Researcher: The target is cofilin, an actin-binding protein, from Kluyveromyces lactis. Its sequence is: MSRSGVAVADESLNAFNDLKLGKKYKFILYALNDSKTEIIVKETSAEQDYDKFLEQLPENDCLYAVYDFEYELGNNEGKRSKIVFFTWSPDTAPVRSKMVYASSKDALRRALNGVSSDIQGTDFSEVAYESVLEKVSRAAGSH

The starting minibinder has 68 residues: EEEEDEEIDRMSREEFERLFREFLRDFERRHGVKFGKRDYGFFRDEDYEEFKRFFREHYREFLRRRRQ

Predicted structure:
């Protein structure tokens, strides 16, 4: 009955499948709609430069993102990619926004099959390329 | 459920802020996230009633756990 009260739009799921199965996008940004009742696609992008992805994270509000994160295994094992889910919740965001996004995360996360890593970022150092690389490569090696 | 809604509506601001801080601590434990001091400490008067309404509508399960 009174679950999170947040739905995931069909377009949000379709965009994810285009990223995961179709390799159409490198990343997707998700946001709650104005009434905070539905998680919608804010942006899709095929941009390959990780720094361009970071530039789209607002300094004073929250969002979610998925990124098809490509990395190399150590010593000649080739490239791999993992779908990374981000919860962006910067310290300067309104507390109401932080609360809504924190409580709505599970609705989106449960709908996205094939995410291998979850990262919460409260500042850019936590989502920097090297920080994500370290987390993703550790997860890949811990079967 | 309606009883929980009425309880929140009748709370003083100080009581609601204490409940809100309890909620944030519970959420941090359950989800492995961290809120800062500003999140625990305030919101503006103009946001207060909207915030109470939002909290009531979306965090009913927390309220039920707290009563157990």
């Amino acid at each position: 009955m009174s679950r999170s009260g947040v739905a995931v739009a069909d377009e949000s799921l379709n965009a994810f499948n285009d990223l995961k199965l179709g390799k159409k996008y490198k990343f997707i940004l998700y946001a709650l709609n104005d009434s905070k009742t539905e998680i919608i696609v804010k942006e899709t992008s095929a941009e390959q430069d990780y720094d361009k992805f970071l530039e789209q994270l607002p300094e004073n509000d929250c969002l979610y993102a998925v990124y098809d994160f490509e990395y190399e295994l150590g010593n000649n094992e080739g490239k791999r990619s993992k779908i990374v889910f981000f919860t962006w919740s910067p310290d300067t965001a309104p507390v109401r926004s932080k609360m809504v996004y924190a409580s709505s995360k599970d609705a989106l996360r449960r709908a996205l099959n094939g995410v291998s890593s979850d990262i919460q970022g409260t500042d850019f150092s936590e989502v920097a390329y090297e920080s994500v690389l370290e987390k993703v490569s550790r997860a890949a090696g811990s079967h | 459920e309606e009883e929980e809604d009425e309880e929140i509506d009748r709370m003083s601001r100080e009581e609601f802020e204490r409940l809100f801080r309890e909620f944030l601590r519970d959420f941090e434990r359950r989800h492995g996230v961290k809120f800062g001091k500003r999140d625990y400490g305030f919101f503006r008067d103009e946001d207060y009633e909207e915030f109470k309404r939002f909290f009531r509508e979306h965090y009913r399960e927390f309220l039920r756990r707290r009563r157990q």

What is the site like?

Modeller: It centres on a helical stretch of the target, where nonpolar Val95, Met99, Val100 and Ala102 lie among Arg96, Lys98, Ser103 and Lys105. Nearby target loops carry Asp91, Thr122 and Asp123. All structures and binding effects here are computed, not measured. The starting design, our first baseline, has no reliably predicted position on cofilin.

Researcher: True or false: with leucine in place of Phe27, tyrosine in place of Phe51 and asparagine in place of His58, the binder loses predicted affinity.

Modeller: False; predicted binding is about the same. These replacements in helices 2 and 3 leave the binder's position unresolved, and none is kept.

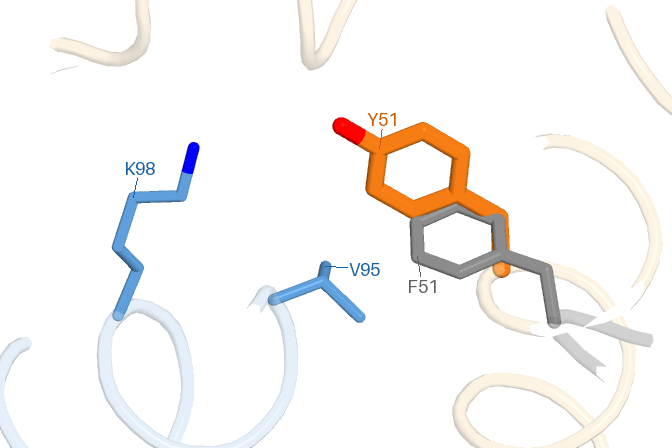
Tyrosine (orange) in place of binder Phe51 (gray), with target Val95 and Lys98 (blue) and the old binder overlaid on the new pose. Dashes in these pictures mark polar contacts in a single prediction; a bond that most other predictions lack is treated as absent in the text.

Researcher: What is your verdict on glutamine in place of both Asp47 and Phe51, with lysine in place of Phe54?

Modeller: Neutral; predicted binding is flat. Helix 3 gives up two aromatic rings and still has no dependable placement, so the baseline stands.

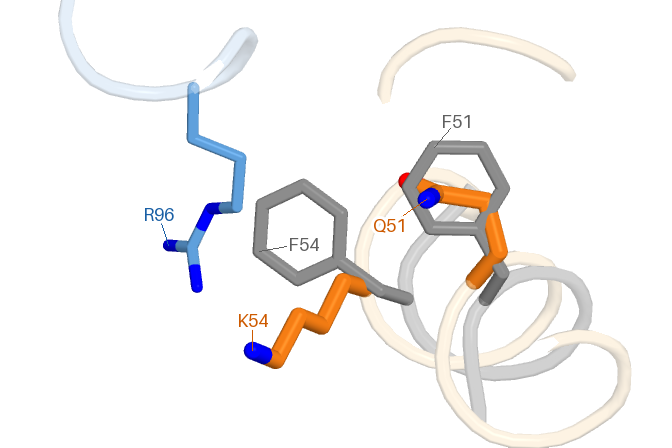
Lysine in place of binder Phe54 and glutamine in place of Phe51, with target Arg96 and the old binder overlaid.

Researcher: Is asparagine in place of His31, with arginine in place of Lys34, worth synthesizing?

Modeller: Probably not; predicted binding looks unchanged. Altering helix 2 and the following loop this way settles no pose, and the baseline stays.

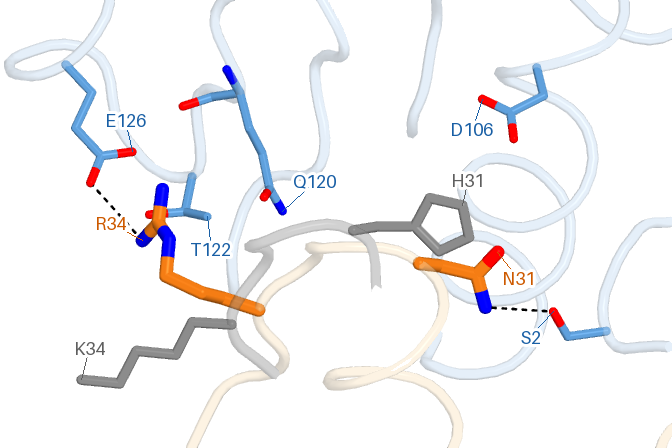
Arginine in place of binder Lys34 and asparagine in place of His31, with target Ser2, Asp106, Gln120, Thr122 and Glu126.

Researcher: Describe the effect of glutamate in place of Phe35, tryptophan in place of Phe51 and tyrosine in place of His58.

Modeller: Predicted affinity falls, so these loop and helix 3 replacements are dropped. Neither design docks convincingly, leaving no contacts to explain the decline.

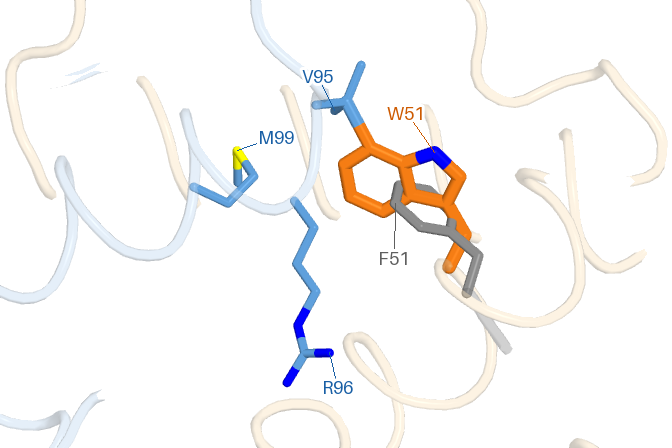
Tryptophan in place of binder Phe51, with target Val95, Arg96 and Met99 and the old binder overlaid.

Researcher: Does the binder gain or lose predicted affinity with glutamate in place of Asp9, asparagine in place of His31 and arginine in place of His58?

Modeller: Neither; modelled affinity is roughly conserved. With one replacement in each helix, the docking remains uncertain, and the starting design is still the baseline.

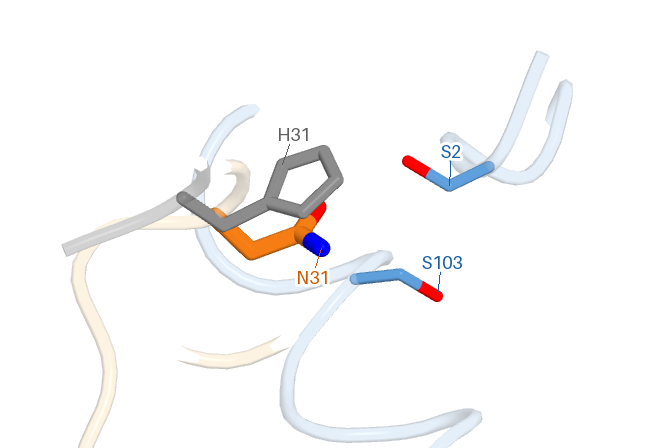
Asparagine in place of binder His31, with target Ser2 and Ser103 and the old binder overlaid.

Researcher: Can I order phenylalanine in place of Glu28, asparagine in place of His31 and arginine in place of Lys34 without expecting weaker binding?

Modeller: Yes, binding is predicted to improve, and this becomes the baseline. A defined pose emerges. On helix 2, Phe28 rests against target Lys98 and Met99, and Asn31 against target Ala102. In the binder's loop, Arg34 hydrogen-bonds to target Thr122 and forms salt bridges with target Asp123 and Glu126.

The replacements at 31 and 34 make no difference as a pair, so the one at 28 tips the balance, though it may need them. A ring plausibly suits the target's methionine better than glutamate does.

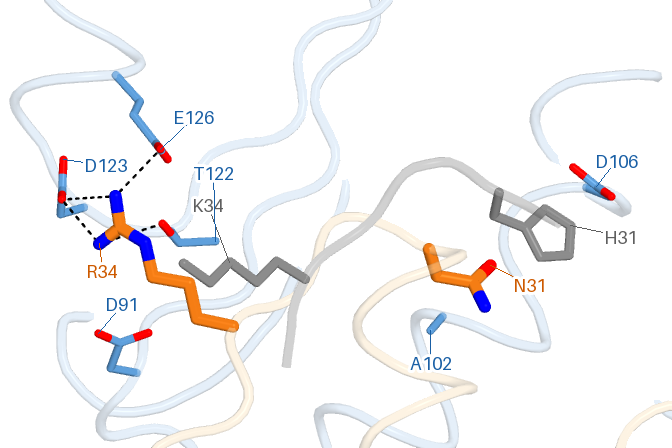
Arginine in place of binder Lys34 and asparagine in place of His31, with target Asp91, Ala102, Thr122, Asp123 and Glu126.

Researcher: True or false: aspartate in place of Phe28 weakens predicted binding.

Modeller: False; it is predicted to bind about as well. Asp28 makes no consistent contact, but the pose shifts, bringing binder Phe23 and Phe27 onto target Met99 as binder Phe20 leaves it. Other rings seem to compensate, so one at 28 is not essential. Why aspartate is tolerated better than glutamate is unclear. The baseline keeps Phe28.

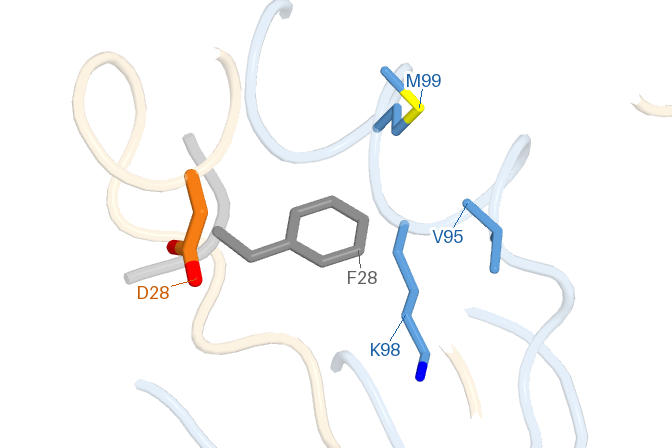
Aspartate in place of binder Phe28, with target Val95, Lys98 and Met99.

Researcher: How would you judge tryptophan in place of Phe28, with tyrosine in place of Arg38?

Modeller: Very unfavourable; predicted binding drops sharply, and both are discarded. In the baseline, Phe28 covers target Lys98 and Met99 while loop residue Arg38 meets target Thr92. The variant has no trustworthy pose. Bulkier rings may not fit, but either replacement could be responsible.

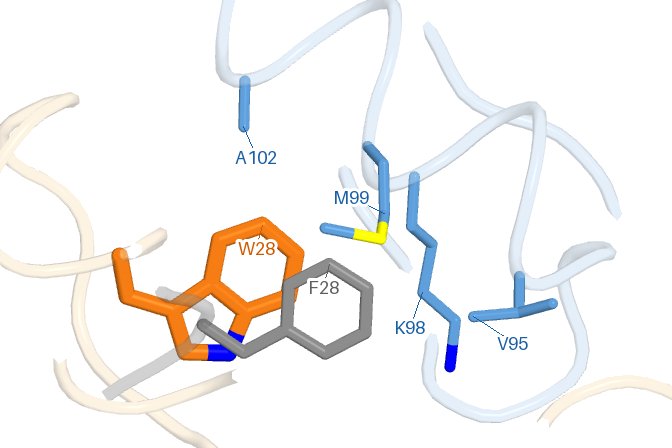
Tryptophan in place of binder Phe28, with target Val95, Lys98, Met99 and Ala102.

Researcher: Is it worth making methionine in place of Asn31, arginine in place of Val33 and serine in place of Glu50?

Modeller: No, predicted binding is far worse, so the baseline stays. The pose is no longer defined. Beforehand, Asn31 touches target Ala102, Val33 sits against target Ser89 and Lys98, and Glu50 on helix 3 pairs with target Arg96. Putting a positive charge beside a lysine could hurt, as could removing a salt bridge; this step cannot separate the causes.

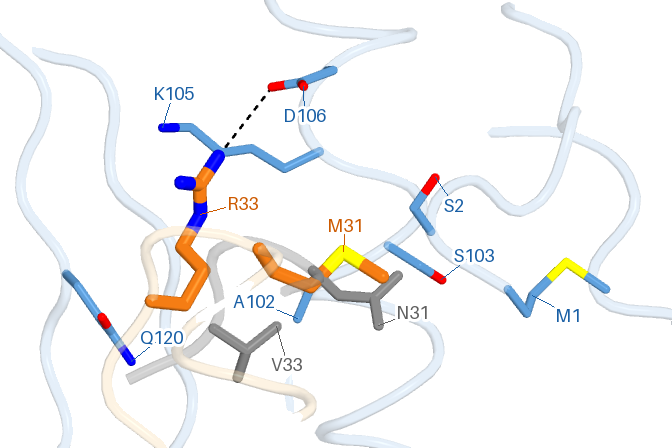
Arginine in place of binder Val33 and methionine in place of Asn31, with target residues including Ala102, Lys105 and Gln120 and the old binder overlaid.

Researcher: How does predicted affinity change with leucine in place of Phe27 and proline in place of Glu57?

Modeller: Predicted affinity rises, and both enter the baseline. Leu27 keeps the ring's contacts with target Ala102 and Ser103 and adds target Met99. On helix 3, Pro57 grazes target Arg3, where glutamate had no lasting contact. Binder Asp47 also gains a salt bridge to target Arg96, and binder Phe54 reaches target Val100. Leucine may fit more neatly, or proline may adjust helix 3, but neither earns sole credit.

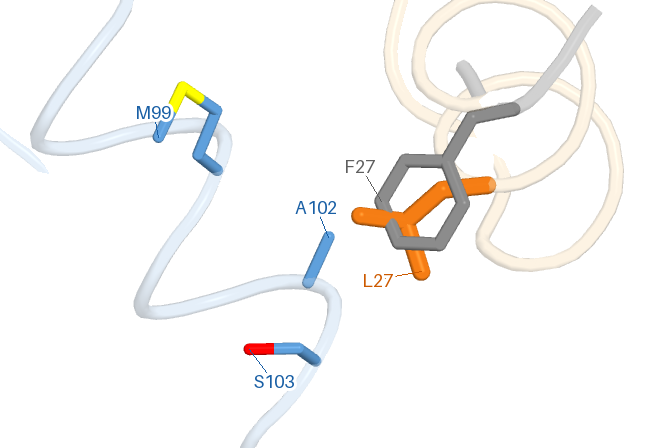
Leucine in place of binder Phe27, with target Met99, Ala102 and Ser103.

Researcher: Explain whether tyrosine in place of Glu4, with arginine in place of His58, gains or loses predicted affinity.

Modeller: Neither; computed affinity is about the same. Position 4 on helix 1 has no regular partner either way. Position 58 trades packing against target Ser4 for glancing contact with target Gly5 and Ser103. Binder Asn31 gains a hydrogen bond to the backbone of target Ala102, while binder Arg34 loses its bridge to target Asp123. Such changes may cancel, and neither replacement is kept.

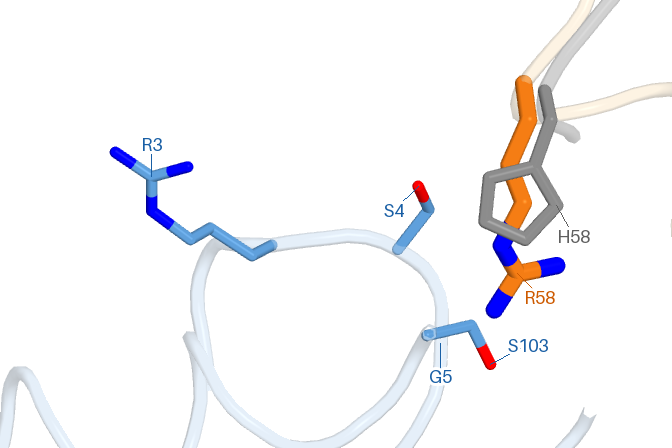
Arginine in place of binder His58, with target Arg3, Ser4, Gly5 and Ser103.

Researcher: Can I safely order tryptophan in place of Leu27, alanine in place of Asn31 and leucine in place of Gly32?

Modeller: No, binding is expected to drop steeply, and the baseline stands. No clear pose survives. In the baseline, Leu27 and Asn31 both lie against target Ala102, and the Gly32 backbone hydrogen-bonds to target Gln120. Tryptophan may crowd that surface, or leucine may resist a backbone shape that glycine allows, but no replacement is isolated.

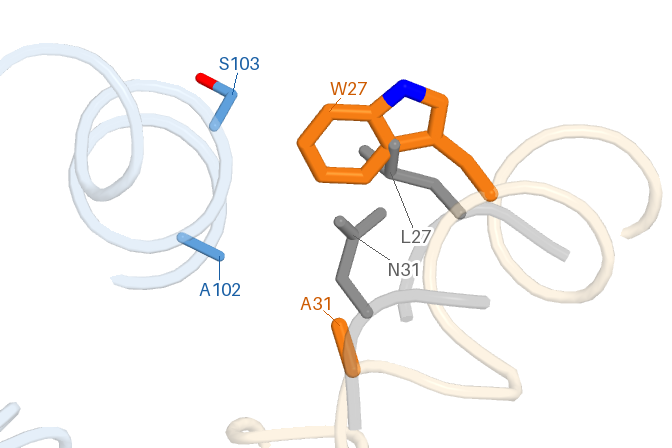
Tryptophan in place of binder Leu27 and alanine in place of Asn31, with target Ala102 and Ser103 and the old binder overlaid.

Researcher: True or false: threonine in place of Gly36 lowers predicted affinity.

Modeller: False; predicted binding improves, giving a new baseline. Glycine has no stable contact from this loop position, whereas threonine leans on target Asp91. Binder Phe28 also reaches target Ala102, and binder Arg34 gains a backbone hydrogen bond to target Lys98 while losing its bridge to target Glu126. A small, branched side chain may both fill space and steady the loop.

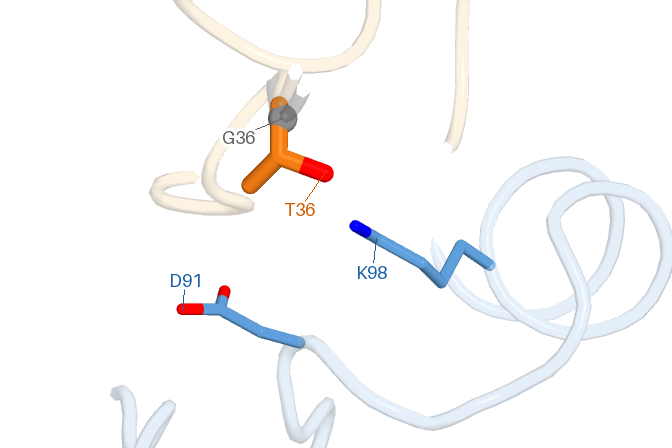
Threonine in place of binder Gly36, with target Asp91 and Lys98.

Researcher: What verdict would you give leucine in place of Phe54?

Modeller: Neutral; modelled binding is level. Leucine preserves this helix 3 position's packing against target Met99 and Val100 and adds target Arg96, though binder Asp47 loses its bridge to that arginine. Nonpolar bulk seems to matter more here than aromaticity. Phe54 stays.

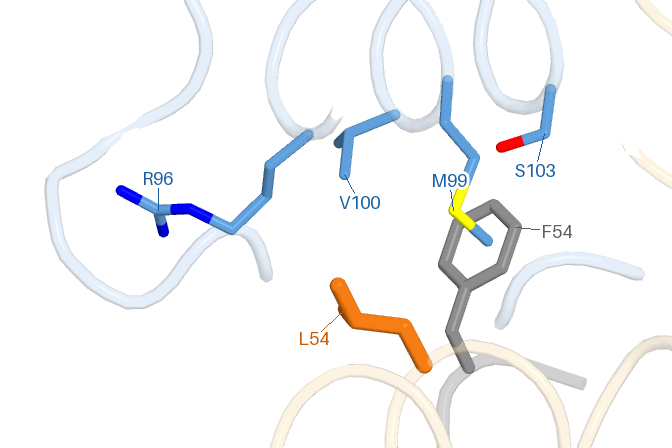
Leucine in place of binder Phe54, with target Arg96, Met99, Val100 and Ser103.

Researcher: Is a variant with phenylalanine in place of Leu27, histidine in place of Asn31 and lysine in place of Arg38 worth synthesizing?

Modeller: No, the prediction is that it probably binds worse, so it is set aside. Position 27 still meets target Ala102 and Ser103, but His31 lacks asparagine's contact with target Lys105. Lys38 retains contact with target Thr92 and adds a hydrogen bond to the backbone of target Ala93. Meanwhile, binder Phe28 leaves target Ala102, and binder Arg34 loses its backbone bond to target Lys98. The losses may outweigh the gains.

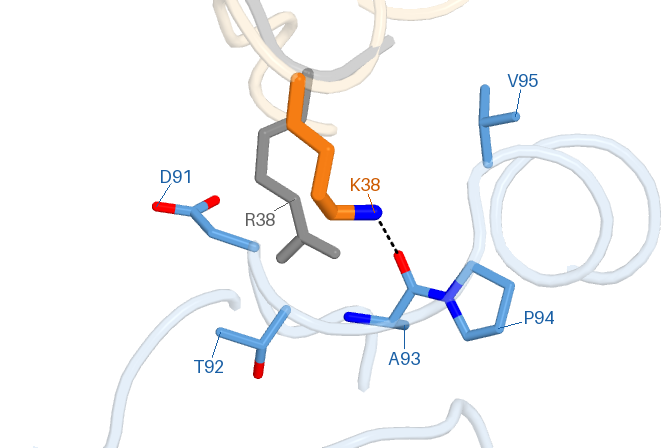
Lysine in place of binder Arg38, with target Asp91, Thr92, Ala93, Pro94 and Val95.

Researcher: Describe what happens with valine in place of Phe43 and methionine in place of Glu46.

Modeller: Predicted affinity falls, and neither is retained. The original residues make no persistent contact, whereas Val43 in the loop brushes target Val95 and Met46 on helix 3 lies against target Arg96. Binder Glu1 and Asp5 gain salt bridges to target Arg3, but binder Arg34 loses its hydrogen bond and packing with target Thr122. That loss may matter more than the additions.

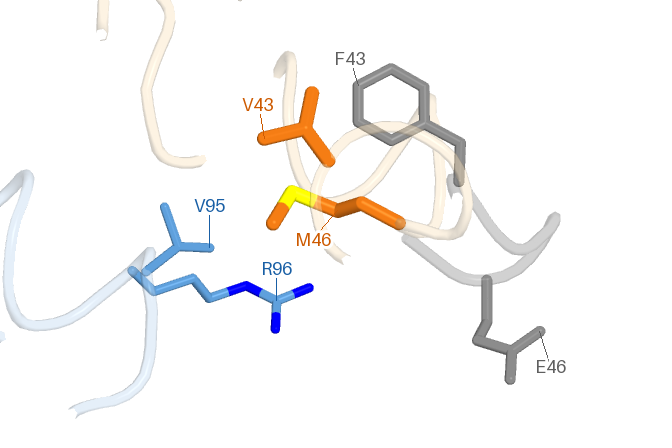
Methionine in place of binder Glu46 and valine in place of Phe43, with target Val95 and Arg96 and the old binder overlaid.

Researcher: Does lysine in place of Thr36 gain or lose predicted affinity?

Modeller: It loses a little predicted affinity, so Thr36 stays. Lysine keeps the packing against target Asp91 and adds a salt bridge to it. However, binder Arg34 loses its backbone bond to target Lys98, and binder Arg38 and Phe51 part from target Thr92 and Arg96, respectively. Accommodating the longer side chain may cost slightly more than the charge pair returns.

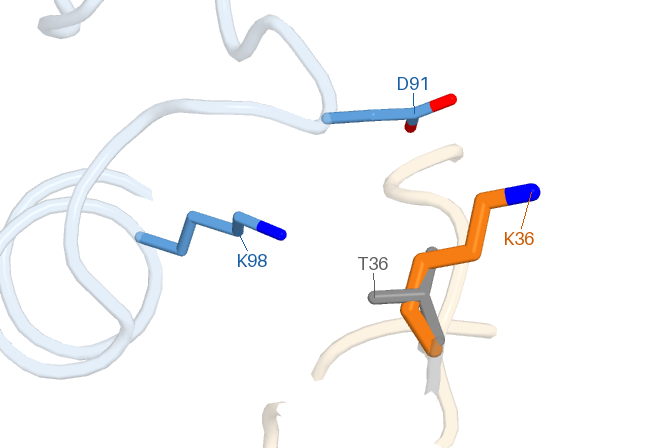
Lysine in place of binder Thr36, with target Asp91 and Lys98.

Researcher: Can I order methionine in place of Leu24 without expecting a loss?

Modeller: Yes, predicted binding holds steady. Both side chains reach target Met99 from helix 2, suggesting that either nonpolar residue serves. The baseline keeps Leu24.

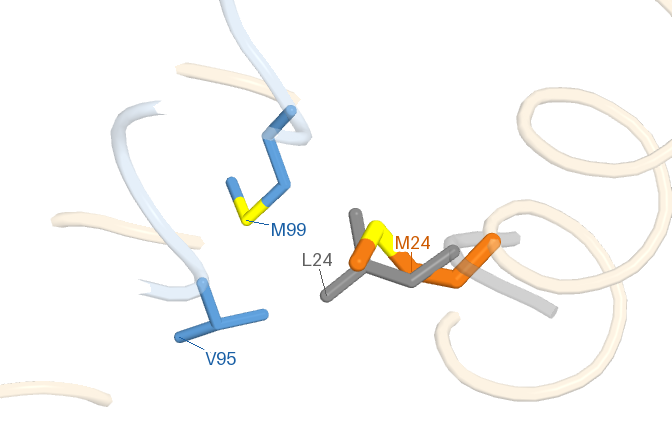
Methionine in place of binder Leu24, with target Val95 and Met99.

Researcher: Which design comes out best overall?

Modeller: The one carrying Leu27, Phe28, Asn31, Arg34, Thr36 and Pro57. Its predicted binding is far better than the starting design's, with moderate confidence in the interface. Its sequence is: EEEEDEEIDRMSREEFERLFREFLRDLFRRNGVRFTKRDYGFFRDEDYEEFKRFFRPHYREFLRRRRQ

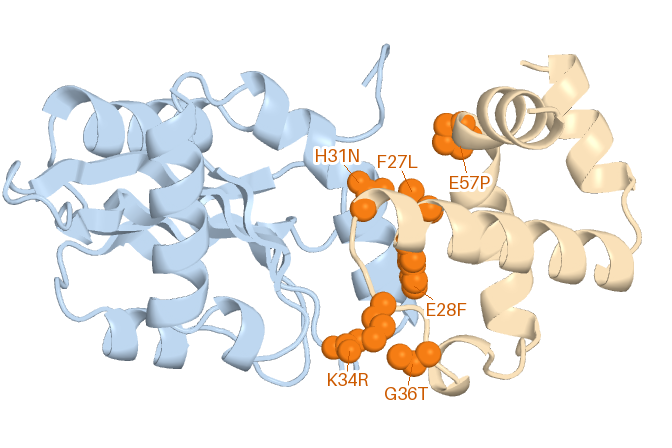
The final complex, with cofilin pale blue, the binder pale orange and side chains that differ from the start as orange spheres.

Researcher: What does this target want from a binder?

Modeller: The predictions favour a nonpolar face around target Met99, supplied by binder Phe20, Leu24, Phe28, Phe51 and Phe54. Binder Leu27 and the small, polar Asn31 extend the coverage over target Ala102. There is some latitude: methionine serves at 24, leucine at 54, and even aspartate at 28 with a shifted pose.

Around that face, they favour complementary charges. Binder Arg34 pairs with target Asp91 and Asp123 and hydrogen-bonds to target Thr122. Binder Asp39 pairs with target Lys98, and binder Asp47 and Glu50 with target Arg96. In the binder's loop, compact Val33 rests against target Ser89 and Lys98, and threonine is preferred at 36 over glycine or, narrowly, lysine.

They disfavour the combinations that put tryptophan at binder position 27 or 28, enlarge Gly32, or bring arginine to 33 while removing Glu50, although individual blame is uncertain. They also caution against adding a salt bridge at the expense of the hydrogen bonds and packing already made by the binder's loop.